# Substitutions in a nanobody designed against the high affinity nerve growth factor receptor

Target sequence, from the Araneoidea receptor: MLPIRWMAPESITYGKFSLESDVWAYGVVLWEIFTLGKQPYYGHSNDEVVKLILQGILLSPPENSPPFICALMAGCWKTEVKDRFTFPEVYDMISPHIPDSRLVATPSQEDSDLRMDNENYLLPTGVTVLT

Starting nanobody (VHH) sequence: QVQLVESGGGLAQAGGSLRLSCAASGRTSSIEVVAWFRQPPGKEREFVAAGSWDGGDTYYADSVKGRFTISRDNAKNTVYLQMNSLKPEDTAVYYCAASRYRSYAFPELYDYWGQGTQVTVSS

Predicted complex (target, then binder):
């Protein structure tokens, strides 16, 4: 089964997988993170999603996403490969927002922090519970 | 419902030519792409060539570029595959397929398939 919901238009149309199509898929993963794991194009069948992607209809960034996250998604989802962000550009947009703890915490400390966060879980600011 | 019928297969010598035809009938207004796939003996089906139903775009597998040409006759709802400079590795069952999507390479996205026609290229 093709992973349609993460595929760039050129991957669907031509079967081309490249660093550029990986950037598109990265954007979709980013969208999943900021929606707390919603399925991309939820409520649509795979057949409908193929049409949406090929028509250039994009996932919407979650309402409360930070502006640089919205910009990342928009840049990752350019239809034309030449206009799409590259991973170095993605890094340059993210790096100013990384805390001074850029020196990676030890794996055990990171795991502990994640488990503690999960145990005291609060919804991220960028996730909206719709009414 | 769309029905696809291939013809024009047969035996050819290496270096020779064959022309395959795919006649489409039924509700052809829903078709966006028509393609040729082939299945070599003992191998998986592989993409050969595709064209948009409106005739504007074509796409070819690298292995056939410059040798094969896809074309269409609007008046007859017929798609052709002109195969020149045939090689023994072109031996396969050739299938015509049609898609409702503008997607060329993935057999999973083709809704309609013909029965296939055998092409055999002797060395």

Residues were numbered sequentially along each chain, not by an antibody scheme. The target site included a largely hydrophobic patch (L2, M7, I12, G15, F17), the helical residues T13 and Y14, and a helical face carrying D47, V50 and K51. The nanobody engaged it mainly through CDR3, with Y59 of CDR2 resting on target Y14.

All structures and effects on binding were computed, not measured. Each variant was made from the baseline, the best design up to that point, and compared with it.

## Variant 1: R102W + F106I

In CDR3, R102 made a backbone hydrogen bond to target T13, and F106 lay against the hydrophobic patch. Replacing both was predicted to weaken binding greatly. No reliable pose emerged, so the cost of the bulky tryptophan could not be separated from that of the lost phenyl ring.

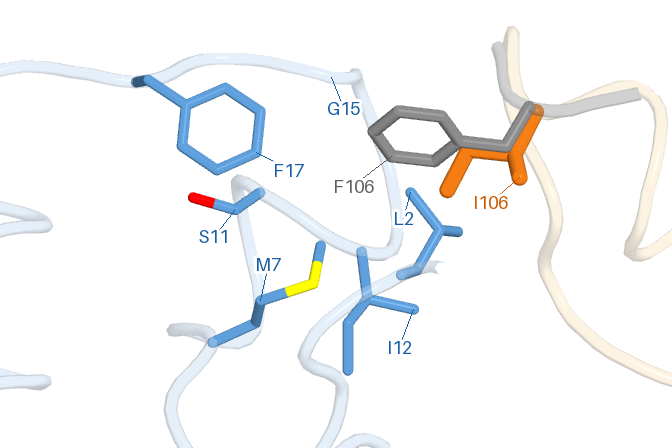
F106I overlaid on the earlier pose near target L2, M7, I12 and F17, with the old side chain gray, the new one orange and target residues blue. Here and below, any dashes link polar atoms that lie close in one sampled model; the text follows the consensus of the predictions, so the two can differ.

## Variant 2: R102T + Y104D

R102 and its CDR3 neighbor Y104 both made backbone hydrogen bonds to target T13, and Y104 also rested against target T13 and Y14. Computed binding fell sharply. The pose was uncertain, but a small, charged aspartate may have been a poor substitute for an aromatic surface.

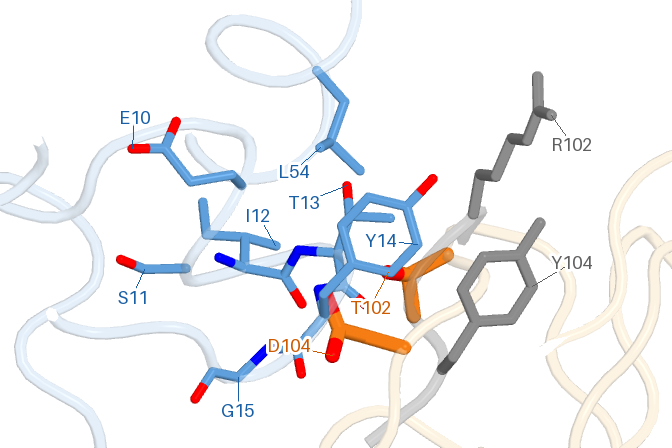
R102T + Y104D overlaid on the earlier pose near target I12, T13 and Y14.

## Variant 3: Y101L + Y104E

Y101 of CDR3 lay along target D47, V50 and K51 and hydrogen-bonded to D47, while Y104 covered target T13 and Y14. Predicted affinity was much lower. The nanobody could not be placed reliably, possibly because two packing rings were removed at once.

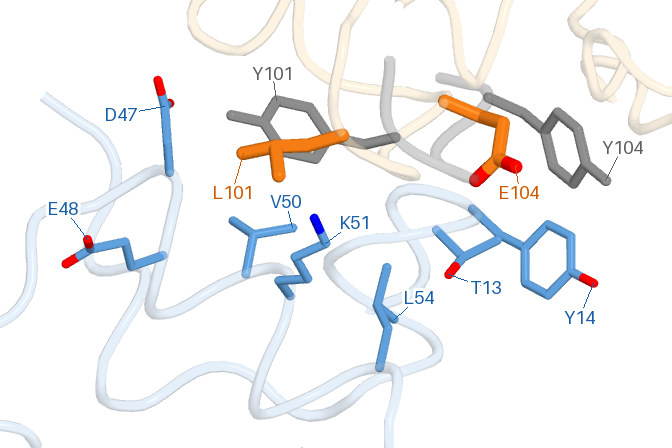
Y101L + Y104E with target T13, Y14, D47, V50 and K51.

## Variant 4: R100E + R102Y

R100 of CDR3 formed a salt bridge with target D47, and R102 bonded to target T13. The pair of substitutions was predicted to weaken binding. No dependable contacts could be read, although glutamate would be expected to repel D47.

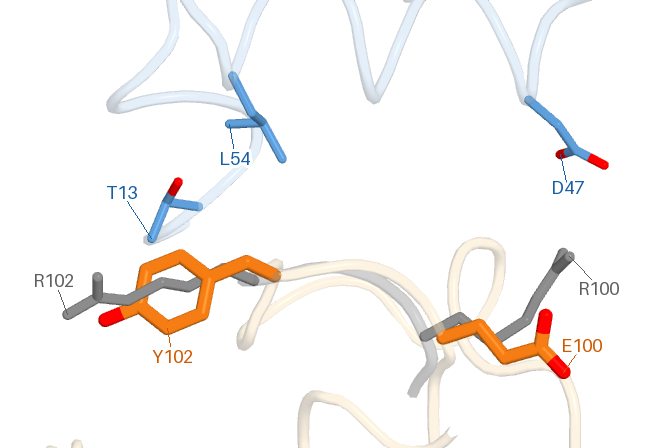
R100E + R102Y with target T13, D47 and L54.

## Variant 5: Y104W

This substitution enlarged the ring lying against target T13 and Y14. Computed binding went down. The pose became uncertain, suggesting that aromatic character alone was insufficient and that tyrosine's size or hydroxyl mattered.

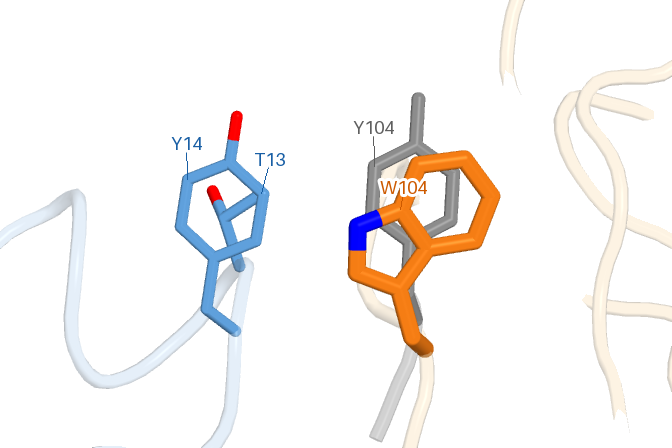
Y104W with target T13 and Y14.

## Variant 6: F106L + L109Y

F106 occupied the hydrophobic patch, and L109, also in CDR3, touched target L2. The variant had far lower predicted affinity. It lacked a well-defined pose; leucine may have underfilled the patch, or tyrosine crowded its edge.

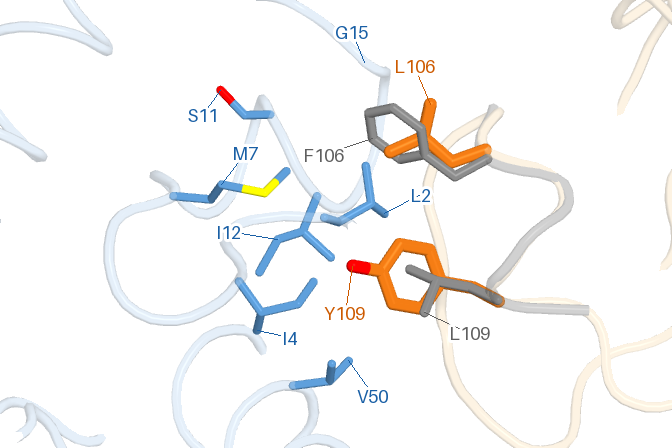
F106L + L109Y overlaid on the earlier pose near target L2, I4, M7 and I12.

## Variant 7: Y101F

Y101, which hydrogen-bonded to target D47 and contacted D47, V50 and K51, lost only its hydroxyl. This was predicted to strengthen binding, and the variant became the baseline. F101 kept the packing without the hydrogen bond. The ring was probably the useful part, and the hydroxyl may not have repaid the cost of shedding its water.

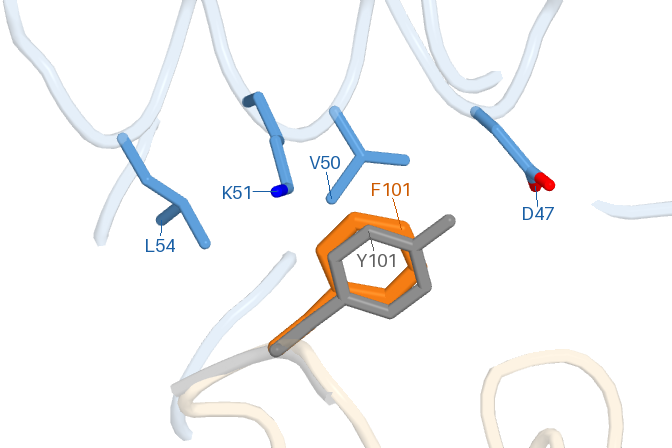
Y101F with target D47, V50, K51 and L54.

## Variant 8: V34I + R102K

V34 of CDR1 had no stable target contact, whereas R102 made its backbone bond to target T13. Computed binding went up, and both substitutions were carried forward. K102 preserved the bond and the positive charge, and I34 still made no consistent contact. The contacts did not explain the gain.

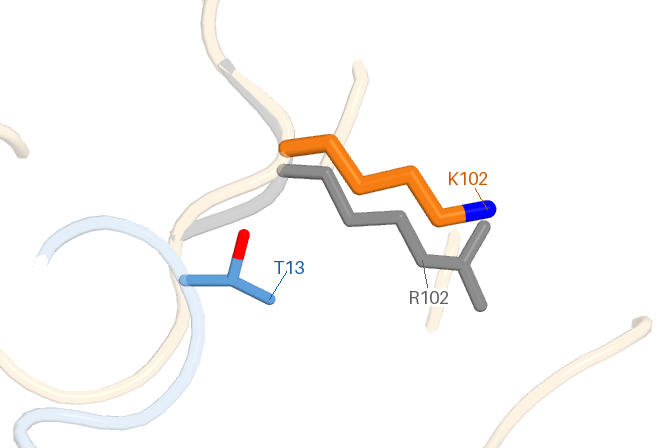
R102K with target T13.

## Variant 9: R100N + S103G

R100 paired with target D47, while S103 of CDR3 touched target I12 and hydrogen-bonded to its backbone. Predicted affinity dropped steeply. No trustworthy pose remained, plausibly because the charge and the hydroxyl were both gone and glycine loosened the loop.

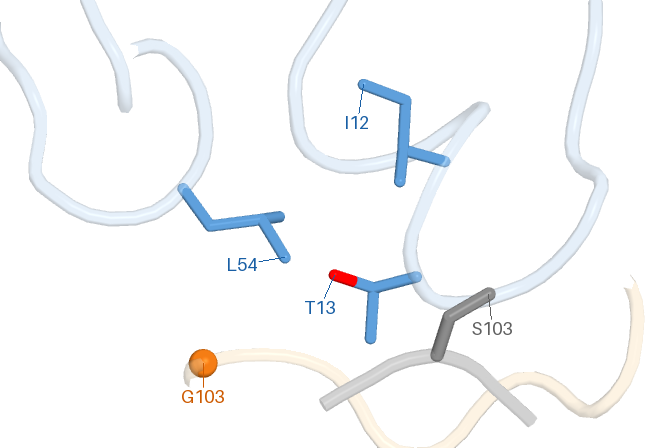
S103G overlaid on the earlier pose near target I12, T13 and L54.

## Variant 10: Y104F + F106G

Y104 sat against target T13 and Y14, and F106 against the hydrophobic patch. Together the substitutions were predicted to weaken binding severely. The complex was poorly defined. Deleting the F106 side chain seemed the likelier cause, but Y104F was never tested alone.

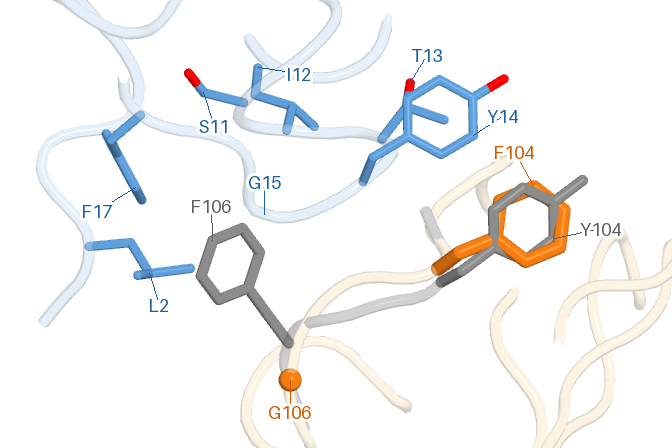
Y104F + F106G overlaid on the earlier pose near target L2, I12, T13, Y14 and F17.

## Variant 11: F101L + S103A

F101 contacted target D47, V50 and K51, and S103 bonded to the backbone of target I12. Predicted affinity was lower. L101 reached only V50 and K51, and A103 touched I12 without a hydrogen bond. Binder F106 lost contact with target I12, and binder D111 came near the like-charged target D47. These changes apparently outweighed a new hydrogen bond from binder Y59 to the target Y14 backbone.

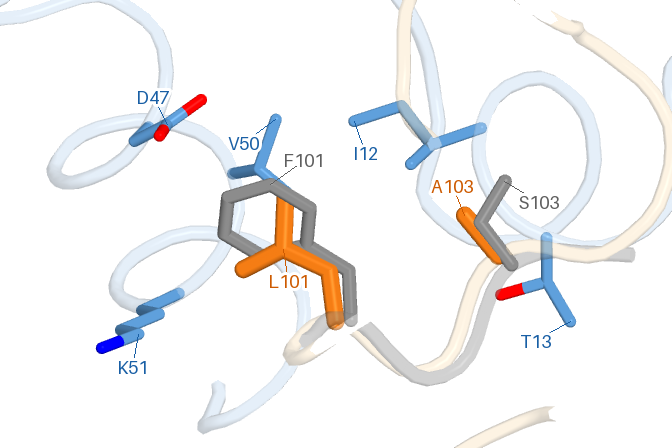
F101L + S103A with target I12, D47, V50 and K51.

## Variant 12: S103V + A105L

S103 bonded to target I12, while A105 of CDR3 only grazed target T13, Y14 and G15. Computed binding declined. L105 now pressed against Y14 and G15, but V103 met I12 without the hydrogen bond. Binder F101 lost target K51 and binder F106 lost target I12, suggesting that the added bulk shifted the loop.

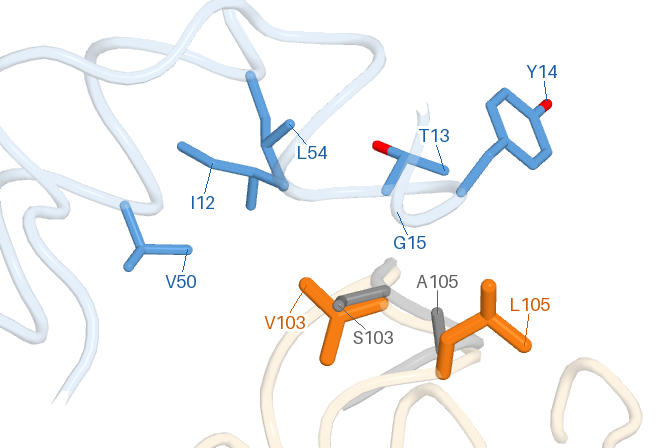
S103V + A105L with target I12, T13, Y14 and G15.

## Variant 13: K102Q + Y104N

K102 and Y104 both held target T13 through backbone bonds, with Y104 also contacting target Y14. A large fall in predicted affinity followed. The pose was unreliable. Although the new residues could in principle make the same bonds, the ring or the charge may have been needed to position them.

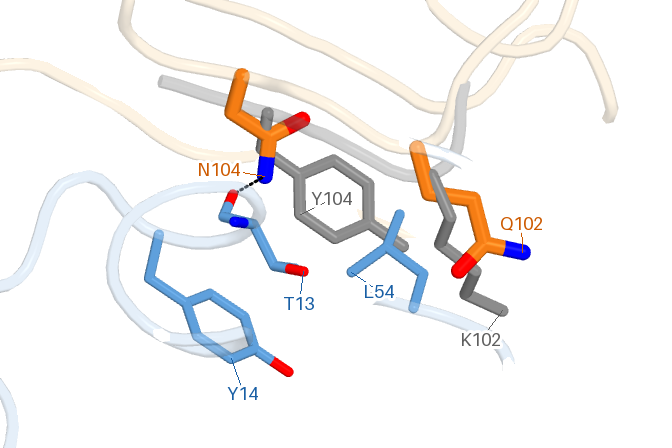
K102Q + Y104N with target T13, Y14 and L54.

## Variant 14: F106Y + L109Y

Tyrosines replaced F106 on the hydrophobic patch and L109 beside target L2. Computed binding went down greatly. No clear pose was found, perhaps because two larger, more polar side chains suited this nonpolar surface poorly.

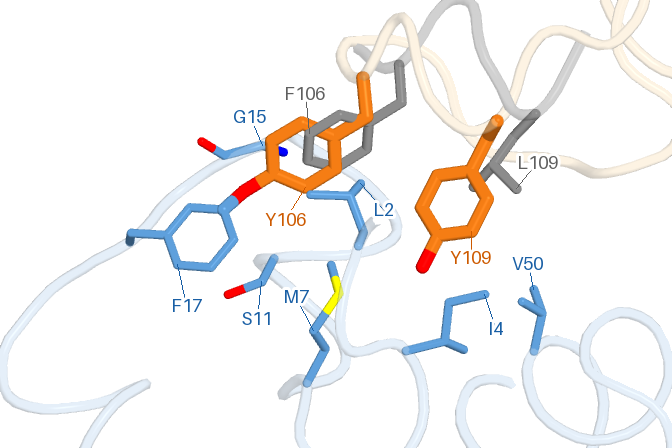
F106Y + L109Y with target L2, I4, M7 and F17.

## Variant 15: F106Y

Here the only change was a hydroxyl on the ring contacting target L2, M7, I12, G15 and F17. It was predicted to weaken binding, though less than variant 14 had. Y106 retained those contacts and added a hydrogen bond to the target S11 backbone, which may not have offset burying a polar group. The comparison implied that L109Y had carried a further cost.

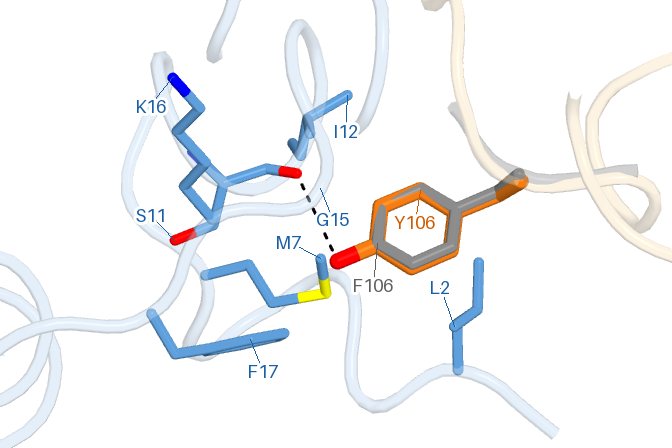
F106Y with target L2, M7, S11, I12 and F17.

## Variant 16: A105V + Y110M

A105 brushed target T13, Y14 and G15, and Y110 of CDR3 had no persistent target contact. Predicted affinity was much higher, and this variant became the baseline. V105 packed against target Y14, which also gained a hydrogen bond to D57 of CDR2, while M110 made no stable contact. Valine may have filled a small gap without the displacement suspected in variant 12, but an indirect contribution from M110 could not be excluded.

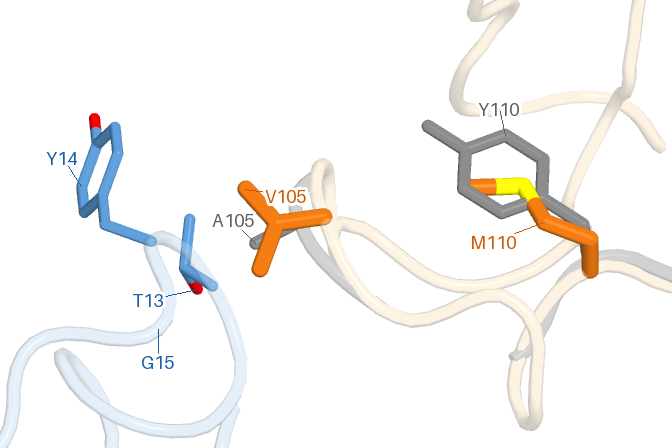
A105V + Y110M with target T13, Y14 and G15.

## Variant 17: Y104T + V105I

Y104 and V105 both lay against target Y14, and Y104 also engaged target T13. The substitutions were predicted to weaken binding markedly. The pose was again uncertain. Loss of the tyrosine fitted the earlier results at 104, though the larger isoleucine may have contributed.

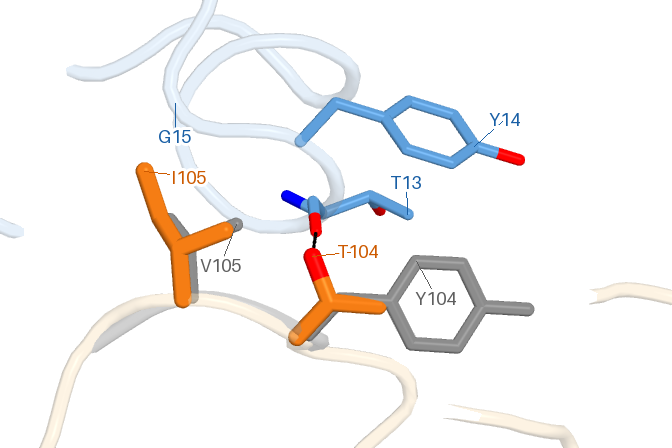
Y104T + V105I with target T13, Y14 and G15.

## Final design: V34I + Y101F + R102K + A105V + Y110M

Variant 16 was the best overall, with a confidently modelled interface and far higher predicted affinity than the starting nanobody.

Final sequence: QVQLVESGGGLAQAGGSLRLSCAASGRTSSIEVIAWFRQPPGKEREFVAAGSWDGGDTYYADSVKGRFTISRDNAKNTVYLQMNSLKPEDTAVYYCAASRFKSYVFPELMDYWGQGTQVTVSS

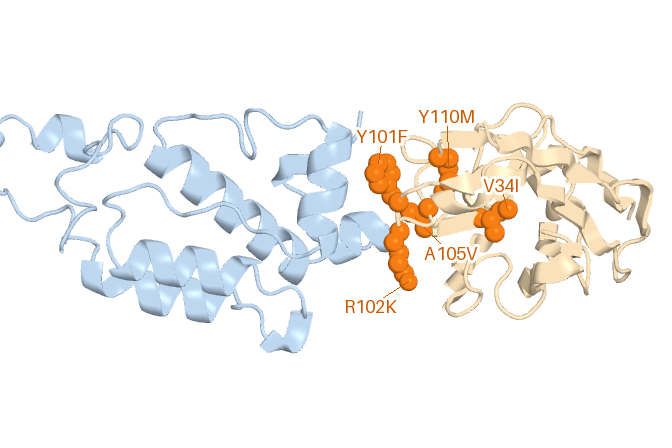
The final complex, with the target pale blue, the binder pale orange and side chains that differ from the start as orange spheres.

The predictions favored a binder whose CDR3 spanned all three parts of the site. On the target's D47, V50 and K51 face, they favored phenylalanine at 101, beside an R100 salt bridge to D47. Along target I12 to Y14, they favored serine at 103 for its hydrogen bond, tyrosine at 104 and a positive residue at 102. A compact valine at 105, with D57 and Y59 of CDR2, completed the contacts around target Y14. The hydrophobic patch was best served by phenylalanine at 106, flanked by leucine at 109 against target L2 and I4. The preferences at 101, 104 and 106 had support from single substitutions, whereas those at 100, 102, 103, 105 and 109 were inferred from pairs.

The predictions disfavored every variant that replaced Y104 or F106, removed the positive charge at 100 or the hydroxyl at 103, or placed tyrosine at 109. At both 101 and 106, a plain phenyl ring gave higher predicted affinity than a tyrosine that made an extra hydrogen bond.